A Three-Helix Minibinder Against Serine Acetyltransferase

The starting design was a 64-residue minibinder whose three helices lay across serine acetyltransferase from Novosphingobium. All structures and outcomes here are model predictions, and experiments might show otherwise.

Target sequence: MRPEREMAVTFGETPPVSSVAASLPVGRLPVGRFSPSSGVLRAWQRMSGLWASGPGGRLLARAIRGHIRRAYGCYIAPTTKVGEAVYLPHPVGVVIGDNAVIADGVTIYQNVTIGQDGAAGCCPRIGAGATIFAGATVIGDIDIGAGAVIGANAVVKTSVPAGHIAVGVPARILPPSRRVAP

Starting binder: MMSPEDEARELFYDLFGAPMTPAEERRKREADEAQELMLLAQEPDSEELFDEYFRRKAEYAARR

Backbone model:
Amino acid sequence: MRPEREMAVTFGETPPVSSVAASLPVGRLPVGRFSPSSGVLRAWQRMSGLWASGPGGRLLARAIRGHIRRAYGCYIAPTTKVGEAVYLPHPVGVVIGDNAVIADGVTIYQNVTIGQDGAAGCCPRIGAGATIFAGATVIGDIDIGAGAVIGANAVVKTSVPAGHIAVGVPARILPPSRRVAP
Amino acid sequence: MMSPEDEARELFYDLFGAPMTPAEERRKREADEAQELMLLAQEPDSEELFDEYFRRKAEYAARR
Repeated sequence: MRPEREMAVTFGETPPVSSVAASLPVGRLPVGRFSPSSGVLRAWQRMSGLWASGPGGRLLARAIRGHIRRAYGCYIAPTTKVGEAVYLPHPVGVVIGDNAVIADGVTIYQNVTIGQDGAAGCCPRIGAGATIFAGATVIGDIDIGAGAVIGANAVVKTSVPAGHIAVGVPARILPPSRRVAP
Repeated sequence: MMSPEDEARELFYDLFGAPMTPAEERRKREADEAQELMLLAQEPDSEELFDEYFRRKAEYAARR
């Protein structure tokens, strides 16, 4: 009921540390949380552009890659293609390898791995609006169809049709769930 | 129309993320609920929970 103002009396008429903080430039920063999804993807976009600009840009891109890894625990290769409105609610542990394609509106949860299964140049393509739940592994030269759902901790090595659900290790494919009628 | 302050703010956001809006906070809660339902639906004999997951997903989409 009496929060930090009870401590303000400790400094006589001057409020405590909170009043000093309000007068400093940092006191004008937003108070809310920053979006980890925005942080990763904006930094990745800048890194990817620098990587494509040639050898000089690659030095700067490596620095940004290090920042993404240290700040978010996340790796997205500079050669990955990432669409609009891709969402990473928890970027930690997300690893997306070279030349993968993440289409528009895809959601990818924590600890997801998307990459090759050892074959050079072959990479997953994740269709628009797909959702990949935490801990899933999607590997190989495969297509994840639009709107498909990859269950948590699933290991997916074969293509998944649009709207279908892949679950388990190894993943088995389930048809779309019954629609909720309007 | 980009002032130097606006440019600095965008660079900061490029590295550390933009502030979460109320809409993004709601989206985050919905995403967390969806993951919880998916984990439950993956338990044996839980076919009804897949239906619940898709029903809530449709409800969240309708609210946007």

On binder helix 1, Glu10 and Asp14 formed salt bridges with target Arg42, while Phe16 rested against target His67. Helix 2 crossed a series of target loops bearing Tyr87, Tyr109, Phe133 and Ala152. Helix 3 presented aromatic side chains to target Phe133, Val149, Ile165 and Leu174.

1. The first variant combined K28E, A34D and E59A, and the verdict on predicted binding was an improvement. Lys28 had only grazed the target, whereas Glu28 formed a salt bridge with target Arg33, made a backbone hydrogen bond to Tyr87 and lay against His90. Asp34 kept alanine's contact with target Phe133, and position 59 stayed clear of the interface. The charge reversal at 28 was the likeliest contributor, though it was not isolated. This variant became the current lead.

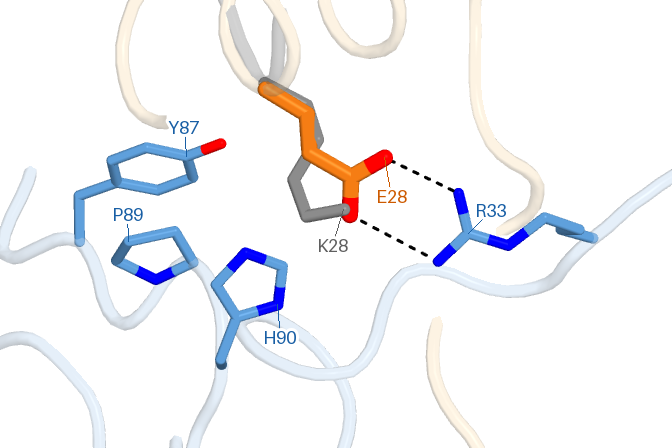
K28E beside target Arg33, Tyr87, Pro89 and His90, with the old side chain gray, the new one orange and target residues blue. The close-ups each come from a single predicted structure, whose polar contacts are dashed; a bond that most other predictions lack is treated as absent in the text.

2. Taken together, F16Y, P19R and D32N amounted to a large loss for modelled binding. Tyr16 gave up phenylalanine's contacts with target His67 and Tyr72, and Arg19 lost the loop proline's packing against target Pro30 and Phe34. The binder shifted, although Asn32 still hydrogen-bonded to target His90.

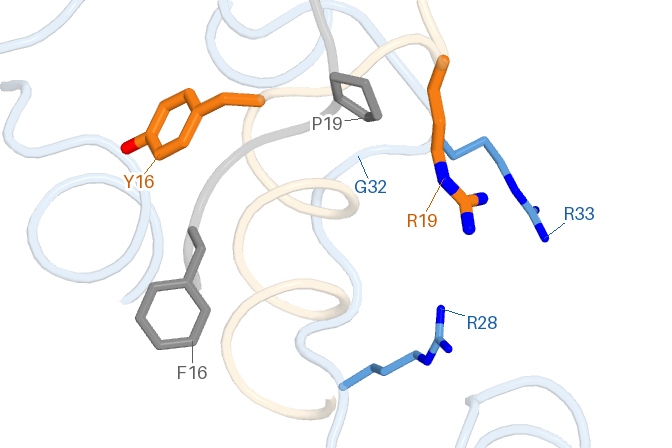
F16Y and P19R near target Arg28, Gly32 and Arg33, with the old binder laid onto the new pose.

3. Carrying A31K, the binder was predicted to interact far more weakly than the current lead. Ala31, on helix 2, had nestled against target Pro89 and Tyr109. Lysine kept those contacts and reached Tyr87, but binder Glu28 lost its hold on target Tyr87 and His90, suggesting that the longer side chain crowded its neighbours.

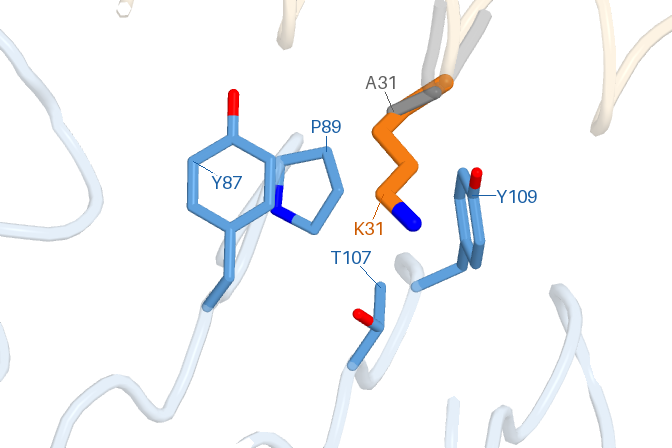
A31K among target Tyr87, Pro89, Thr107 and Tyr109.

4. D32N alone was classed as neutral for computed affinity. Acid and amide both hydrogen-bonded to target His90, so the charge appeared dispensable. This pointed to F16Y, P19R or both as the source of the loss in variant 2.

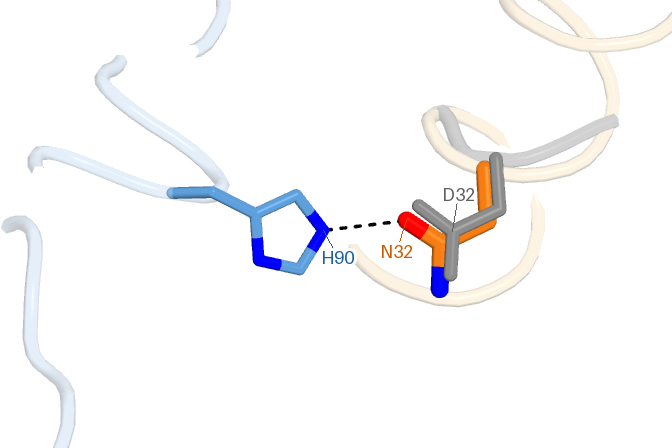
D32N beside target His90.

5. With A31I, predicted affinity worsened sharply. The variant could not be placed reliably on the target, so its contacts were unknown. Since lysine had also failed here, the space beside target Pro89 and Tyr109 probably suited only a small residue.

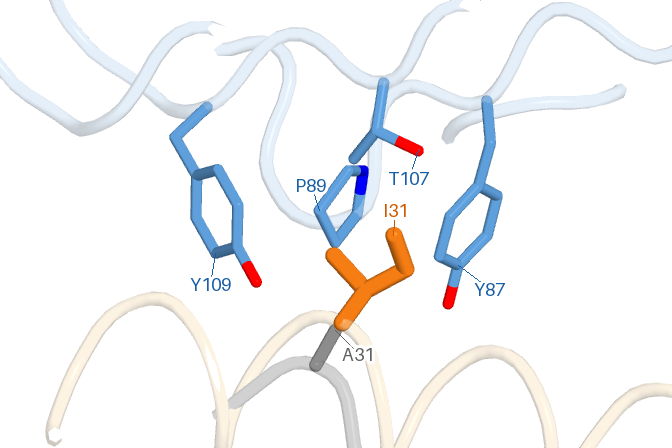
A31I laid onto the earlier design's pose, with target Tyr87, Pro89, Thr107 and Tyr109.

6. K57M, in helix 3, disfavored modelled binding. In the current lead, Lys57 donated hydrogen bonds to target Thr131 and the backbone of Gly129. Methionine, similar in length but lacking the amino group, made no lasting contact, which suggested that the polar tip mattered.

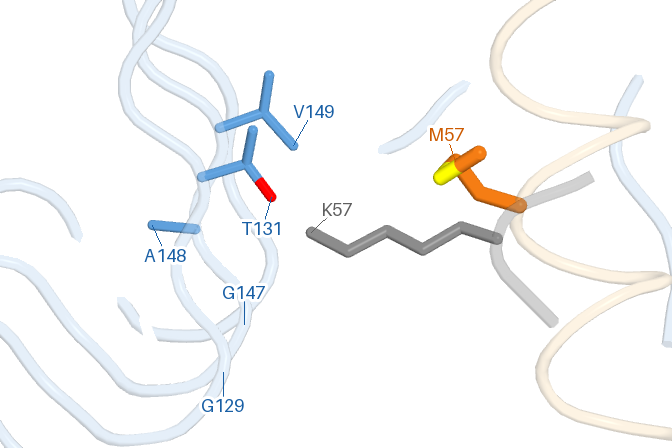
K57M near target Gly129, Thr131, Gly147, Ala148 and Val149.

7. For E10R, D34E and D51A, the verdict was that predicted binding held steady. Arg10 exchanged a salt bridge with target Arg42 for a position near the like-charged Arg46. Ala51 lost a hydrogen bond to target Ser177, while Glu34 stayed against target Phe133. New contacts elsewhere, including binder Gln42 with target Asn153, may have compensated. The current lead was retained.

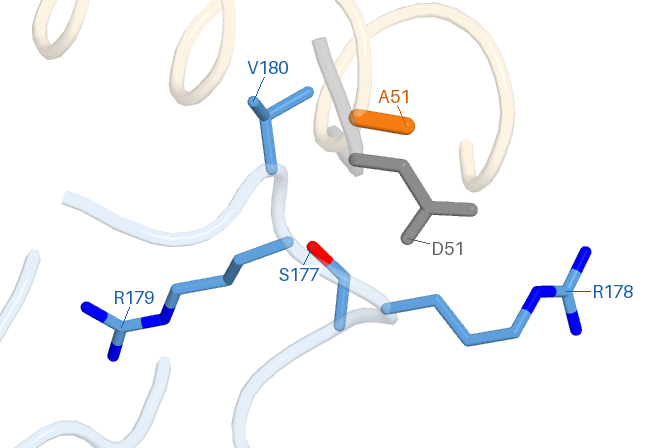
D51A beside target Ser177, Arg178, Arg179 and Val180.

8. F16L, D51E and Y53F were, on balance, a loss for expected binding. Leu16 leaned on target Phe34 instead of His67, and binder Glu10 and Asp14 each lost a contact with target Arg42. Glu51 preserved the hydrogen bond to target Ser177, and Phe53 the packing against target Phe133 and Val149. The disturbance of helix 1 was therefore a plausible, if unproven, cause.

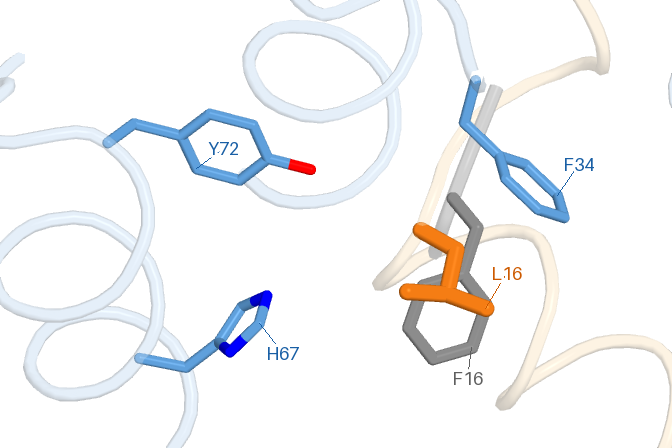
F16L with target Phe34, His67 and Tyr72.

9. Bearing A8V, R27L and Y53F, the binder formed a weaker predicted interaction than the current lead. Position 8 remained off the interface, Leu27 still met target Tyr87, and Phe53 kept tyrosine's partners. Yet the pose moved, and helix 1 lost contacts with target Phe34, Ala43 and Tyr72. The local contacts did not reveal which substitution was responsible.

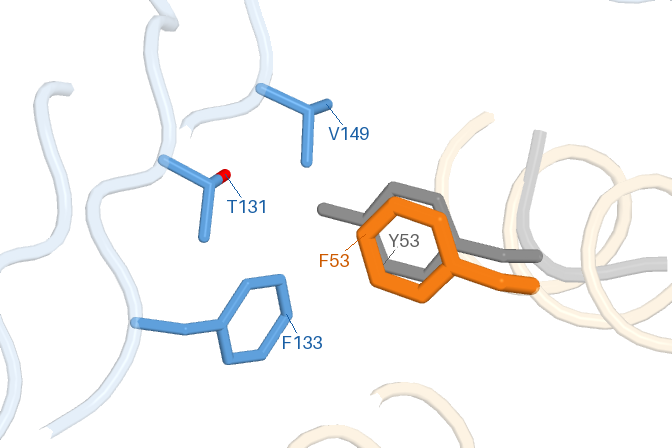
Y53F with target Thr131, Phe133 and Val149.

10. The set D14V, Y53Q and F54H was classed as strongly reducing computed affinity. Val14 merely touched target Ala43, forfeiting aspartate's salt bridges to Arg42 and Arg46. On helix 3, Gln53 let go of target Val149, and His54 of target Val149 and Ile165. Removing an acid from between two arginines was probably costly, but the effects could not be separated.

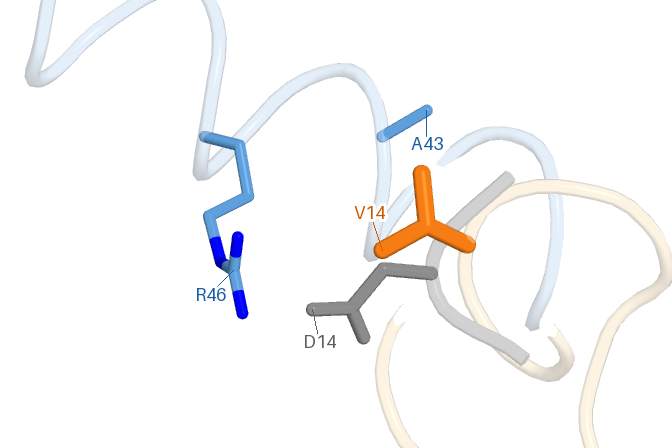
D14V near target Ala43 and Arg46, with the old binder laid onto the new pose.

11. With E10Q and L39A, predicted affinity was maintained. Gln10 lost the salt bridge to target Arg42, and Ala39 scarcely reached target Ala152, where leucine had packed. As in variant 7, the charge of Glu10 seemed expendable. Neither substitution was carried forward.

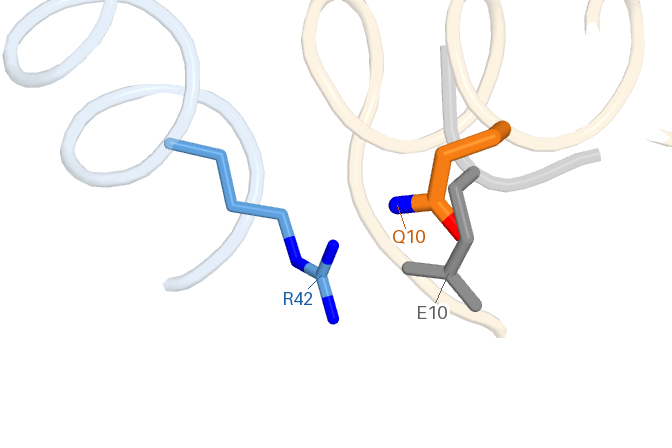
E10Q beside target Arg42.

12. A8L and R27E, in helices 1 and 2, disfavored modelled binding. Leu8, like alanine, found no stable partner, and Glu27 lay against target Tyr87 as arginine had. The contacts left this result unexplained.

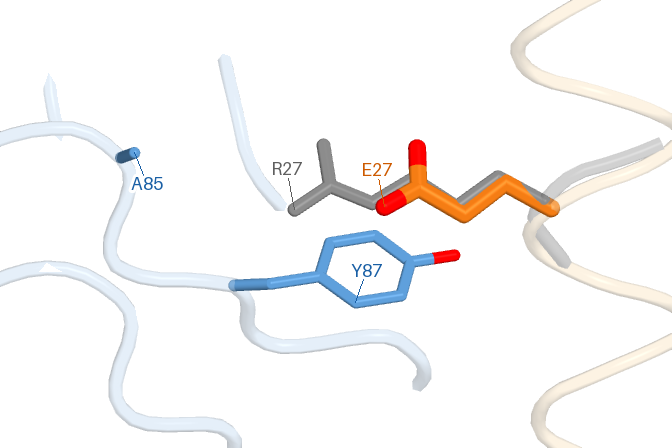
R27E with target Ala85 and Tyr87.

13. For A23E and F54A, the verdict was improved predicted binding. Position 23 had no persistent contact before or after, and Ala54 surrendered the ring's packing against target Val149, Ile165 and Ser177. Meanwhile, binder Gln42 gained a hydrogen bond to target Asn153, and binder Pro44 met target Val167 and Arg172. Those gains had also appeared in unsuccessful variants, so they did not readily explain the improvement. Both substitutions entered the current lead.

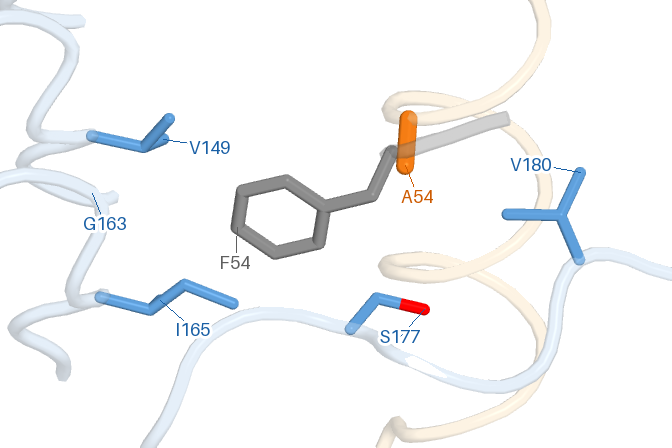
F54A among target Val149, Gly163, Ile165, Ser177 and Val180.

14. P44Y, at the end of helix 2, emerged as a gain for expected binding. Proline had rested on target Val167, Arg172 and Leu174, whereas tyrosine made no consistent contact. However, binder Gln35, Met38 and Leu39 regained their packing against target Phe133, Gly151 and Ala152, respectively. The benefit was probably indirect, with helix 2 settling differently once proline was gone. This variant became the current lead.

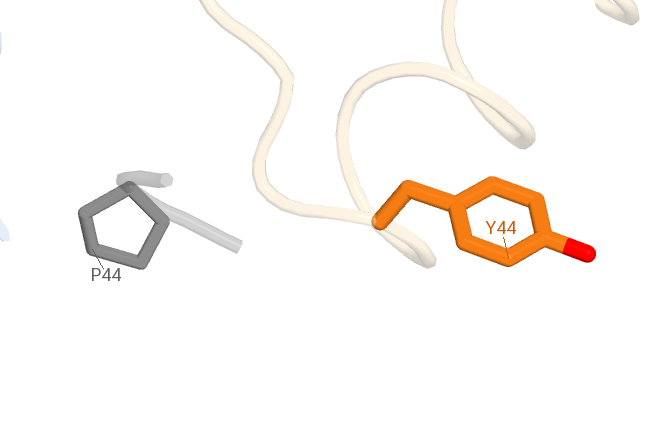
P44Y with the old binder laid onto the new pose and no target residue close enough to draw.

15. Carrying L11P, R27V and Y53F, the binder was predicted to interact far more weakly than the current lead. Leu11 had only brushed target Arg46, but proline, lacking a backbone amide hydrogen, may have distorted helix 1. The pose shifted, and that helix lost contacts with target Phe34, Arg42 and Ala43. Val27 stayed on target Tyr87, while Phe53 lost the hydrogen bond that tyrosine now made to target Thr131.

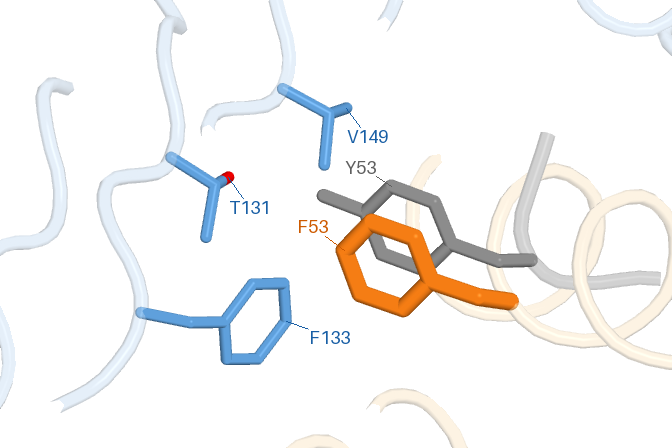
Y53F beside target Thr131, Phe133 and Val149.

The best design overall was variant 14, which carried A23E, K28E, A34D, P44Y, F54A and E59A. Its predicted binding was far better than that of the starting design, and its interface was modelled with confidence.

Final binder: MMSPEDEARELFYDLFGAPMTPEEERREREADEDQELMLLAQEYDSEELFDEYARRKAAYAARR

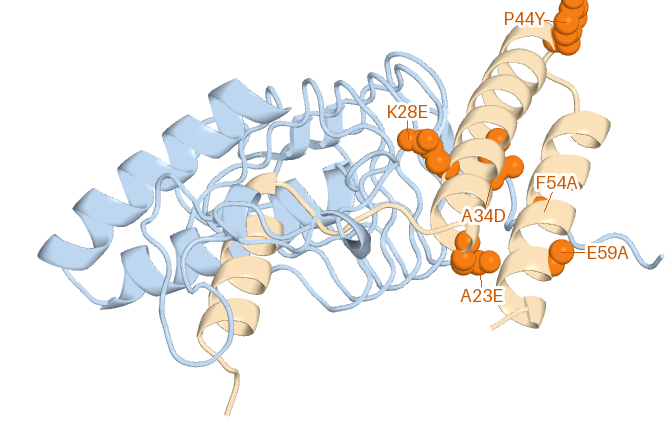
The final complex, with the target pale blue, the binder pale orange and side chains that differ from the start as orange spheres.

The predictions favored acids facing the target's arginines: binder Asp14 against Arg42 and Arg46, and binder Glu28 against Arg33. They also favored Phe16 against target His67 and Tyr53 against target Thr131 and Phe133, although all these preferences came from combined substitutions. Single substitutions supported a small alanine at binder position 31, a hydrogen-bonding lysine at 57 and tyrosine over proline at 44. Binder Gln35, Met38 and Gln42 lined the central interface but were never varied, while the charges at 10 and 32 and the ring at 54 appeared dispensable. The clearest things to avoid were bulk at 31 and a nonpolar tip at 57. Variants that replaced binder Asp14, Phe16, Pro19, Arg27 or Tyr53, enlarged Ala8, or put proline at 11 also had weaker predicted binding, though none of those changes was tested alone.